# Mutating a nanobody against a plant KH domain protein

The starting design was a nanobody (VHH) set against an ATP-dependent RNA helicase PRP5/DDX46/KHDC4 KH domain-containing protein from Pentapetalae, possibly just one domain of it. All structures and binding outcomes here came from a model, and none was measured.

Target: MNGGYGVEELEINDFPQNARWRLTRKETLAPISEWTGAAISTRGQYFAPGRIPGPGERKLYLFIEGPNEQSAKKAKSELKRVLEDIMKQTLQSASHPGKNNFIETRLPSENGHEVA

Starting nanobody: QVQLQQSGGGLVQAGGSLRLSCAASGRTSDIYSTGWFRQAPGKEREFVGGINYDGSTITYADSVRGRFTISRDDAKATVYLQMNSLKPEDTAVYYCATSDAYYGGDYEGAYDIWGQGTQVTVSS

Predicted starting complex, target first:
């Protein structure tokens, strides 16, 4: 029985690499966890398009645990909103090429010289 | 900020074992996930395995699954790569790298702090 304890999941595997990275950063997850009281962790692993998880494997997702169902559902809702904002920002930058031709993205195929 | 010091590489015969260490220093509270990558001469750098924020997810490349094991000692801010049943095709420079994301996984772009690299040579 799942009384007051809440669990939610949010699959994130099929979003662009930059979106998955931005969503899972501490600066994104920590405030949501603090506001909602839910613990957020990552589980599974990334599977590229066309790759199928083997036995016992799962596509990348966020595992959300709250002290009650409302906490977990609030966290999932907020994560969805943040993910949508990340995706919207990407589309807006791409649709204004004259002013934002140099959109910074951290794609794995660029270079590995970036120092934090 | 954060610095990574790698150790444990060297020359070993096929079938042998090595343990690589990746010790972090500096602002280690900014480290959330750690990945291991390797690069053989003339090849692109490839993912070997990684461990997420709380250690609940450890991921391995198919080529090393069952032979390599990642573990972590939080008190020492050190991540280990235990390599067993080594093959000549495991010969490469091995890199550890860290991320401020809870999950870096096999996404190389998530890792912004890289160790200096450790040579592993497996002779037949």
């Amino acid at each position: 029985m799942n009384g007051g304890y809440g669990v939610e999941e949010l699959e994130i595997n099929d979003f662009p690499q930059n979106a998955r990275w931005r969503l899972t950063r501490k600066e994104t997850l920590a405030p949501i966890s603090e506001w909602t009281g839910a613990a957020i962790s990552t589980r599974g692993q990334y599977f590229a398009p066309g790759r199928i998880p083997g036995p016992g494997e799962r596509k990348l997702y966020l595992f959300i645990e709250g002290p009650n169902e409302q906490s977990a559902k609030k966290a999932k809702s907020e994560l969805k909103r943040v993910l949508e904002d990340i995706m919207k920002q990407t589309l807006q930058s791409a649709s204004h090429p004259g002013k934002n031709n140099f959109i910074e993205t951290r794609l794995p195929s660029e270079n590995g010289h970036e120092v934090a | 900020q954060v610095q990574l010091q790698q150790s444990g590489g060297g020359l070993v015969q096929a079938g042998g074992s090595l343990r690589l260490s990746c010790a972090a220093s500096g602002r280690t509270s900014d480290i959330y996930s750690t990945g291991w990558f390797r690069q053989a001469p003339g090849k692109e750098r490839e993912f070997v395995g990684g461990i997420n924020y709380d250690g609940s997810t450890i991921t391995y490349a198919d080529s090393v699954r069952g032979r390599f094991t990642i573990s972590r000692d939080d008190a020492k801010a050190t991540v280990y790569l235990q390599m067993n049943s080594l093959k000549p095709e495991d010969t490469a420079v091995y890199y550890c790298a860290t991320s401020d994301a809870y999950y870096g996984g096999d996404y190389e772009g998530a890792y912004d702090i890289w160790g200096q690299g450790t040579q592993v040579t497996v002779s037949s």

Numbering is sequential along each chain, with no antibody scheme applied.

The binder's CDR3 made most of the contacts, lying along the target's helical stretch from Gln17 to Leu29 and reaching over to Thr42 and Leu60. CDR2 hydrogen bonded to the target strand at Thr42, CDR1 met target Lys26, and framework Asp62 formed a salt bridge with target Arg51. Each round was compared with the parent, meaning the best design up to that point.

## Round 1: Ile113Val

Binder Ile113, in CDR3, had no stable contact with the target. Shortening it to valine was predicted to be neutral, and the parent stayed.

Valine made no lasting contact either. Elsewhere, binder Asp30 gained a salt bridge with target Lys26 and binder Tyr53 a hydrogen bond to the target's Ile40 backbone, without any net benefit.

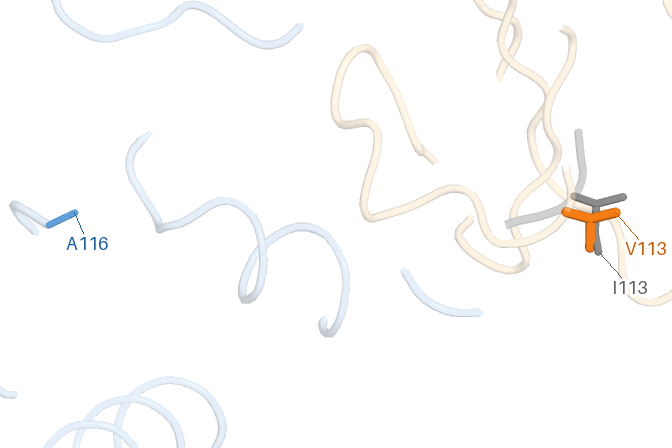
Ile113Val near target Ala116, with the old side chain gray, the new one orange and target residues blue. Only one of the repeated predictions is pictured each time, with dashes for its possible hydrogen bonds; the description keeps to bonds found in a majority of the models.

## Round 2: Tyr32Leu

In CDR1, Tyr32 lay against target Lys26 and hydrogen bonded to it. With leucine there, predicted affinity was about the same, and the mutation was not kept.

Leucine preserved the packing but lost the hydrogen bond, suggesting that the bond contributed little.

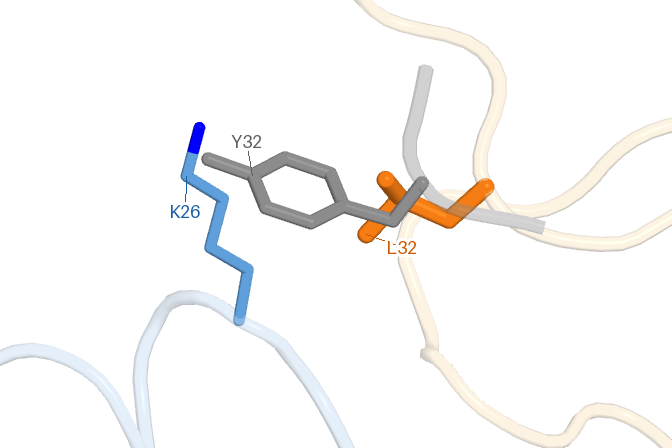
Tyr32Leu beside target Lys26.

## Round 3: Thr57Arg

Thr57 in CDR2 hydrogen bonded to the backbone of target Thr42. The arginine variant was far less likely to bind, by the model, and was dropped.

It could not be placed reliably on the target. A long, positive side chain may have been hard to accommodate against the strand, close to target Arg43.

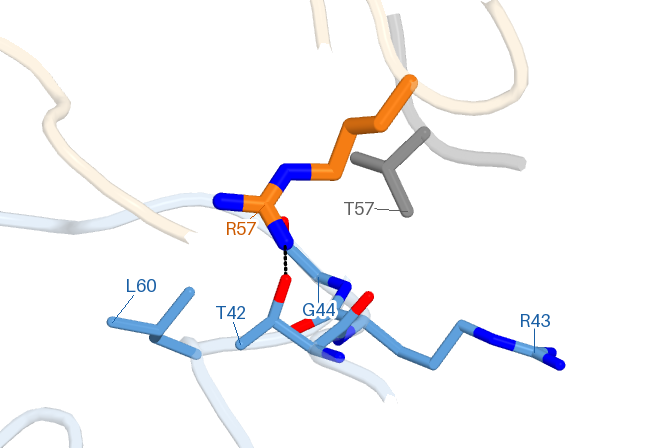
Thr57Arg with target Thr42, Arg43, Gly44 and Leu60.

## Round 4: Asp100Tyr

Asp100 in CDR3 formed a salt bridge with target Arg25 and a backbone-to-backbone hydrogen bond with Lys26. Tyrosine was predicted to be strongly deleterious, so aspartate stayed.

No dependable binding mode emerged. Exchanging the carboxylate for a bulky neutral ring removed the charge partner of Arg25, a likely cause.

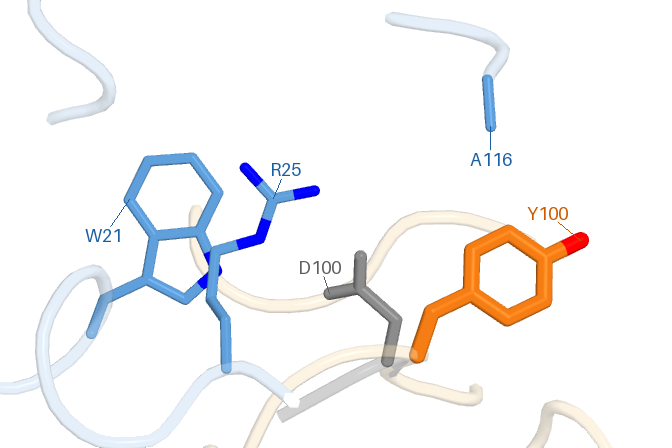
Asp100Tyr overlaid on the parent's pose, with target Trp21, Arg25 and Ala116.

## Round 5: Asn52Arg

The binder's Asn52, in CDR2, hydrogen bonded to both the side chain and backbone of target Thr42. Predicted affinity decreased sharply with arginine, and the parent was retained.

The model did not settle on a complex. Arginine was probably too long for those close bonds, and it added positive charge near target Arg43.

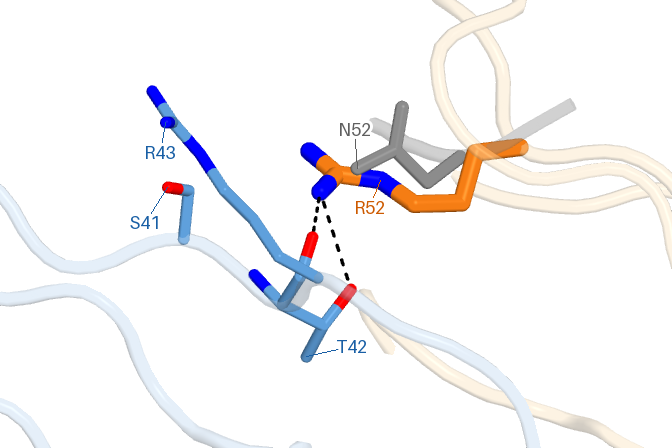
Asn52Arg with target Ser41, Thr42 and Arg43.

## Round 6: Asp106Lys

Asp106 in CDR3 only brushed target Tyr46. Reversing its charge made the binder much less likely to bind, by the model, and lysine was discarded.

The variant's placement was uncertain. Such a faint contact did not explain the loss, although an arginine-rich target surface could well disfavor the charge reversal.

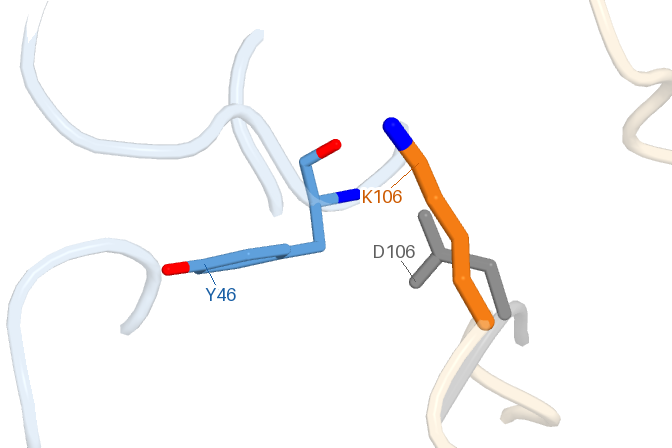
Asp106Lys overlaid on the parent's pose, near target Tyr46.

## Round 7: Asp112Val

Another CDR3 aspartate, Asp112, had no persistent partner on the target. Predicted affinity was essentially unchanged with valine, and the parent stood.

Valine found no partner either, so this charge appeared dispensable.

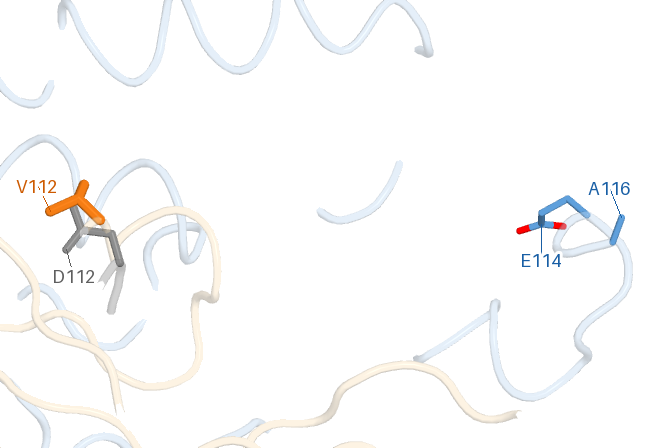
Asp112Val with target Glu114 and Ala116.

## Round 8: Ser56Gln

Ser56 in CDR2 grazed target Thr42. The change to glutamine was predicted to be neutral and was not carried forward.

The longer side chain made no consistent contact, but there had apparently been little to lose.

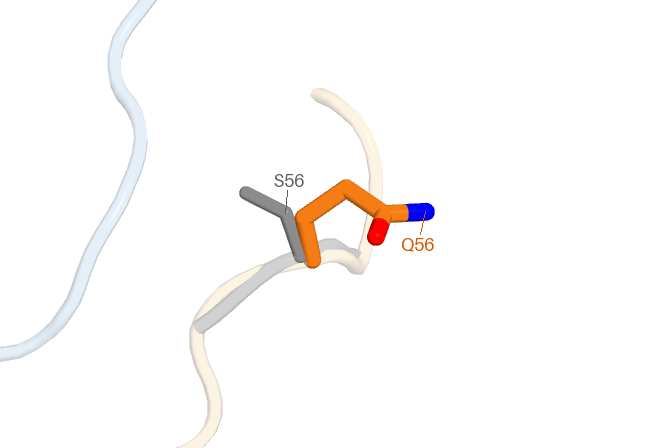
Ser56Gln, with the parent binder overlaid on the variant's pose and no target residue close enough to draw.

## Round 9: Tyr103Phe

Tyr103 in CDR3 rested against target Thr42 and Leu60. Removing its hydroxyl was predicted to be beneficial, and this variant became the parent.

Phe103 packed against target Thr24, Tyr46 and Leu60, while its backbone hydrogen bonded to Thr24. Burying a hydroxyl without a good partner is costly, so a plain ring probably settled more easily into this partly hydrophobic patch.

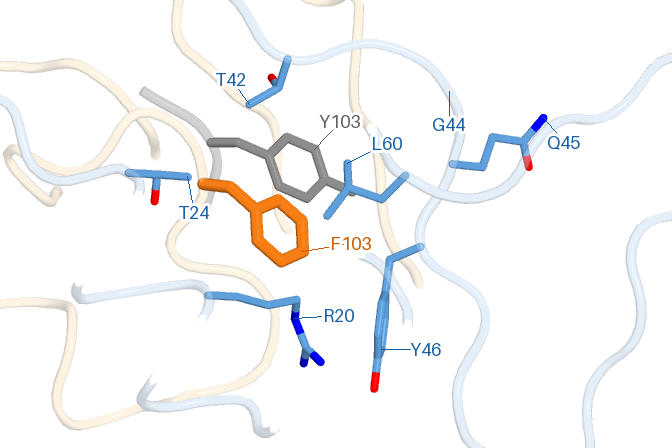
Tyr103Phe among target Arg20, Thr24, Thr42, Gly44, Tyr46 and Leu60.

## Round 10: Ala110Pro

Ala110 in CDR3 sat against target Trp21. Proline brought a large decrease in predicted affinity, and the Phe103 parent remained.

The model offered no trustworthy arrangement. Proline restricts the backbone and removes its amide hydrogen, which may have distorted the loop where it met the tryptophan.

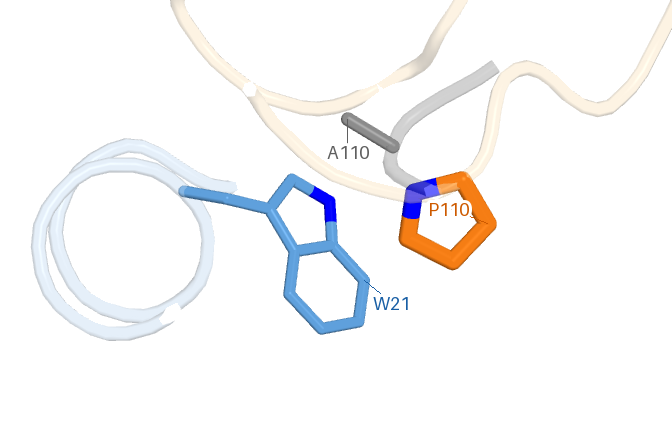
Ala110Pro overlaid on the parent's pose, beside target Trp21.

## Round 11: Tyr102Lys

In this parent, Tyr102 of CDR3 packed against target Leu29 and Ser41, and its backbone bonded to that of Thr24. Lysine was predicted to be highly deleterious and was set aside.

No reliable complex was obtained. Positive charge may have been unwelcome so near target Arg25 and Lys26, with little to offset the lost packing.

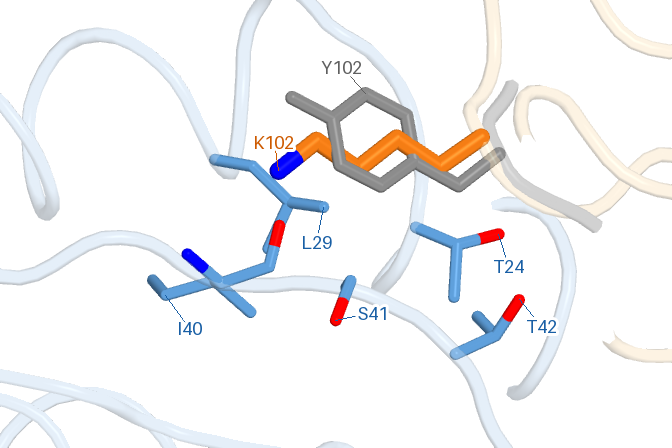
Tyr102Lys overlaid on the parent's pose, with target Thr24, Leu29, Ile40, Ser41 and Thr42.

## Round 12: Ser99Trp

Ser99 in CDR3 made only glancing contact with target Trp21. By the model, the tryptophan variant was far less likely to bind, so serine stayed.

Its position on the target was unresolved. There was probably too little room for an indole at the base of the loop.

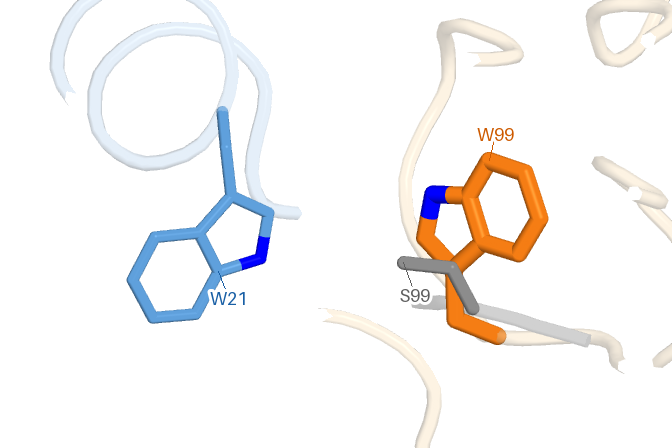
Ser99Trp overlaid on the parent's pose, near target Trp21.

## Round 13: Tyr107Ser

Tyr107 in CDR3 lay across target Gln17, Asn18 and Trp21. Predicted affinity decreased with serine, and the mutation was dropped.

Serine reached only Gln17, and binder Asp106 lost a salt bridge that it made with target Arg20 in this parent. New hydrogen bonds from binder Tyr32 to target Lys26 and from the binder's Gly104 backbone to target Gln17 did not compensate. The broad ring was probably needed to cover this helix face.

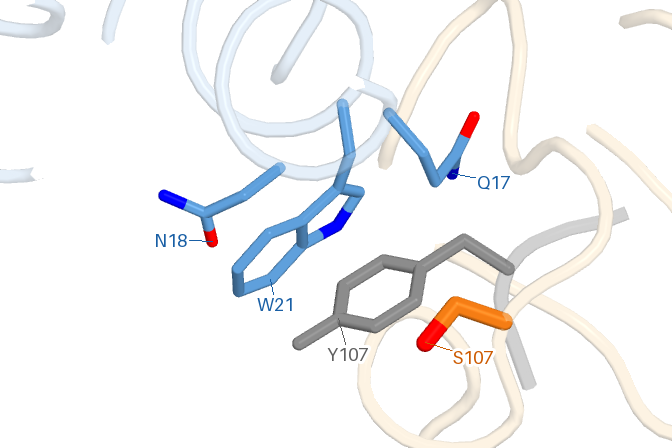
Tyr107Ser with target Gln17, Asn18 and Trp21.

## Round 14: Asn52Ser + Thr57Ala

In the parent's CDR2, Asn52 hydrogen bonded to target Thr42, while Thr57 now only skimmed Thr42, Arg43, Gly44 and Leu60. Shrinking both was predicted to be strongly deleterious, and neither change was kept.

The model could not position this binder convincingly. CDR2 may have lost its hold on the strand, though neither mutation could be singled out.

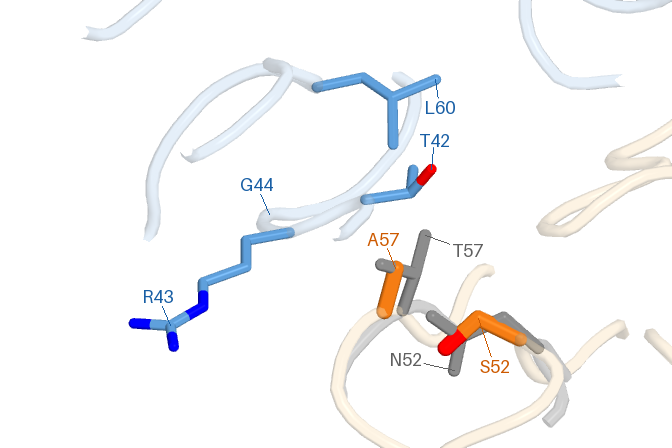
Asn52Ser + Thr57Ala with target Thr42, Arg43, Gly44 and Leu60.

## Round 15: Thr57Val

Binder Thr57, still loosely touching target Thr42, Arg43, Gly44 and Leu60, was replaced with the similarly shaped valine. Predicted affinity increased, giving a new parent with both Val57 and Phe103.

Valine packed against target Arg43, Gly44 and Leu60. Swapping a hydroxyl for a methyl likely suited the nonpolar surface there. A snug site would also fit the earlier results, with arginine too large and alanine possibly too small.

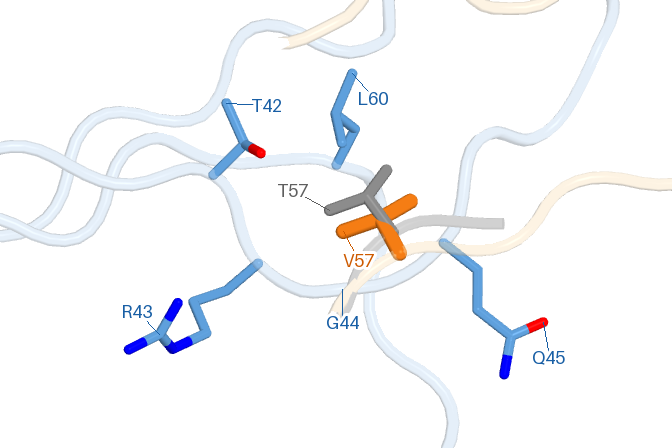
Thr57Val with target Thr42, Arg43, Gly44, Gln45 and Leu60.

## Round 16: Tyr107His

Binder Tyr107 still covered target Gln17, Asn18 and Trp21. Histidine made the design much less likely to bind, by the model, and tyrosine was retained.

His107 touched target Gln17 and Arg106 but left Asn18 and Trp21, although the backbone of binder Ala110 gained a hydrogen bond to Trp21. As with serine, a smaller polar residue seemed unable to replace tyrosine's packing. The contacts did not explain why histidine fared worse than serine.

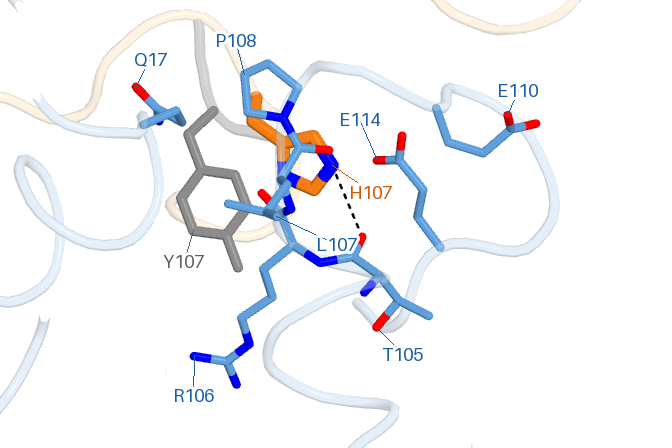
Tyr107His, with the parent binder overlaid on the variant's pose, near target Gln17, Thr105, Arg106, Leu107 and Pro108.

## Round 17: Tyr32Trp + Tyr102Asp

Binder Tyr32 packed against target Lys26 and hydrogen bonded to it, while binder Tyr102 touched target Leu29 and shared a backbone hydrogen bond with Thr24. Together the mutations were predicted to be beneficial, and both entered the parent.

Trp32 lay against target Lys26 and Leu29. Asp102 kept the backbone bond to target Thr24 and added hydrogen bonds to Thr42, involving the side chain and backbone of both residues.

Elsewhere in the binder, Asp30 gained a salt bridge with target Lys26, Ser56 a hydrogen bond to Arg43, and Ala101 contact with Thr24. Binder Asn52 lost its bond to Thr42, Tyr53 its contact with Ser41, and Phe103 its backbone bond to Thr24.

Tryptophan may have taken over Leu29 while aspartate took over Thr42, bringing the opposite charge to the lysine tried earlier. Neither was tested alone, so the credit went to the pair.

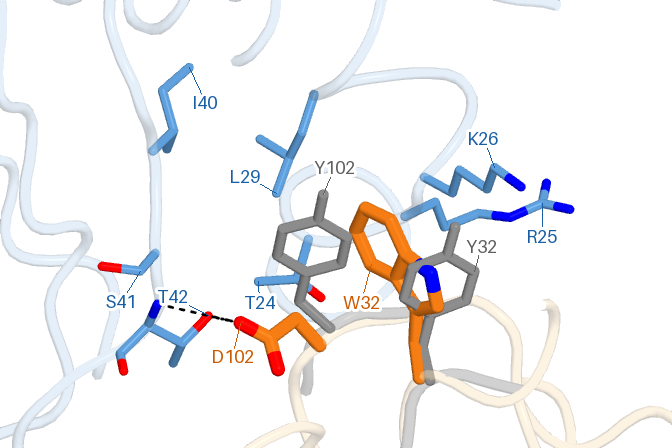
Tyr32Trp + Tyr102Asp with target Thr24, Arg25, Lys26, Leu29, Ser41 and Thr42.

## Round 18: Ser99Gly + Ala101Gly

In CDR3, Ser99 lightly touched target Trp21, and Ala101 packed against Thr24 and Arg25. With glycine at both, predicted affinity decreased steeply, and the parent was kept.

Gly99 had no stable contact, and Gly101 merely brushed target Trp21, Thr24 and Arg25. Lost methyl packing and a more flexible loop were both plausible causes, but the two mutations' effects could not be separated.

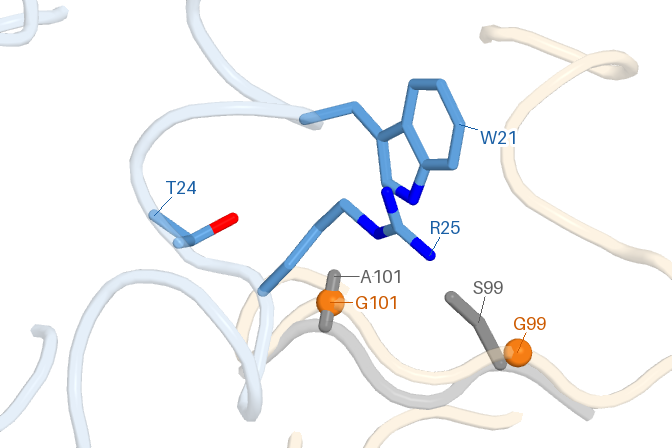
Ser99Gly + Ala101Gly with target Trp21, Thr24 and Arg25.

## The best design and what the target wants

The best design came from round 17 and carried Tyr32Trp + Thr57Val + Tyr102Asp + Tyr103Phe. By the model, it was far more likely to bind than the starting nanobody, and its interface was predicted with confidence.

Final nanobody: QVQLQQSGGGLVQAGGSLRLSCAASGRTSDIWSTGWFRQAPGKEREFVGGINYDGSVITYADSVRGRFTISRDDAKATVYLQMNSLKPEDTAVYYCATSDADFGGDYEGAYDIWGQGTQVTVSS

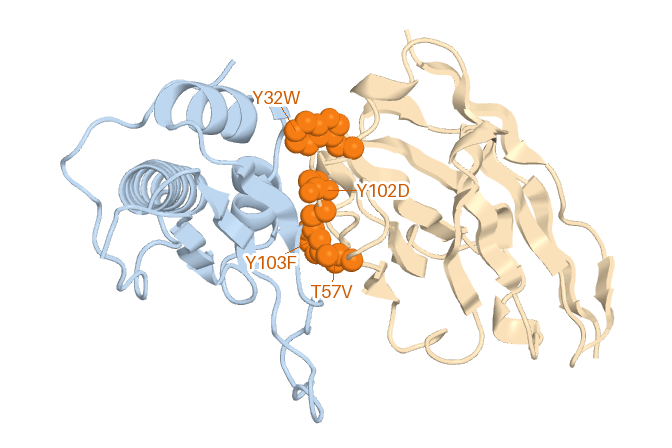
The whole final complex, with the target pale blue, the binder pale orange and side chains that differ from the start as orange spheres.

The predictions favored nonpolar packing around target Leu60, supplied by a compact valine at binder position 57 and a hydroxyl-free ring at 103. On the target helix, they favored Tyr107 across Gln17, Asn18 and Trp21, with Ala110 against Trp21. The binder's Trp32 and Asp102 were favored as a pair, covering target Lys26 and Leu29 and hydrogen bonding to Thr42.

Acidic binder residues met the target's positive charges, with Asp100 on Arg25, Asp30 on Lys26 and Asp54 on Arg43. Of these, only Asp100 was mutated, and the predictions strongly favored keeping it. The backbone at binder positions 100 and 102 also bonded to target Lys26 and Thr24.

The predictions disfavored arginine at binder positions 52 and 57, lysine at 102 and 106, smaller polar residues at 107, and shrinking 52 and 57 together. They also argued against the changes likely to upset CDR3's shape: tryptophan at 99, proline at 110, or glycines at both 99 and 101.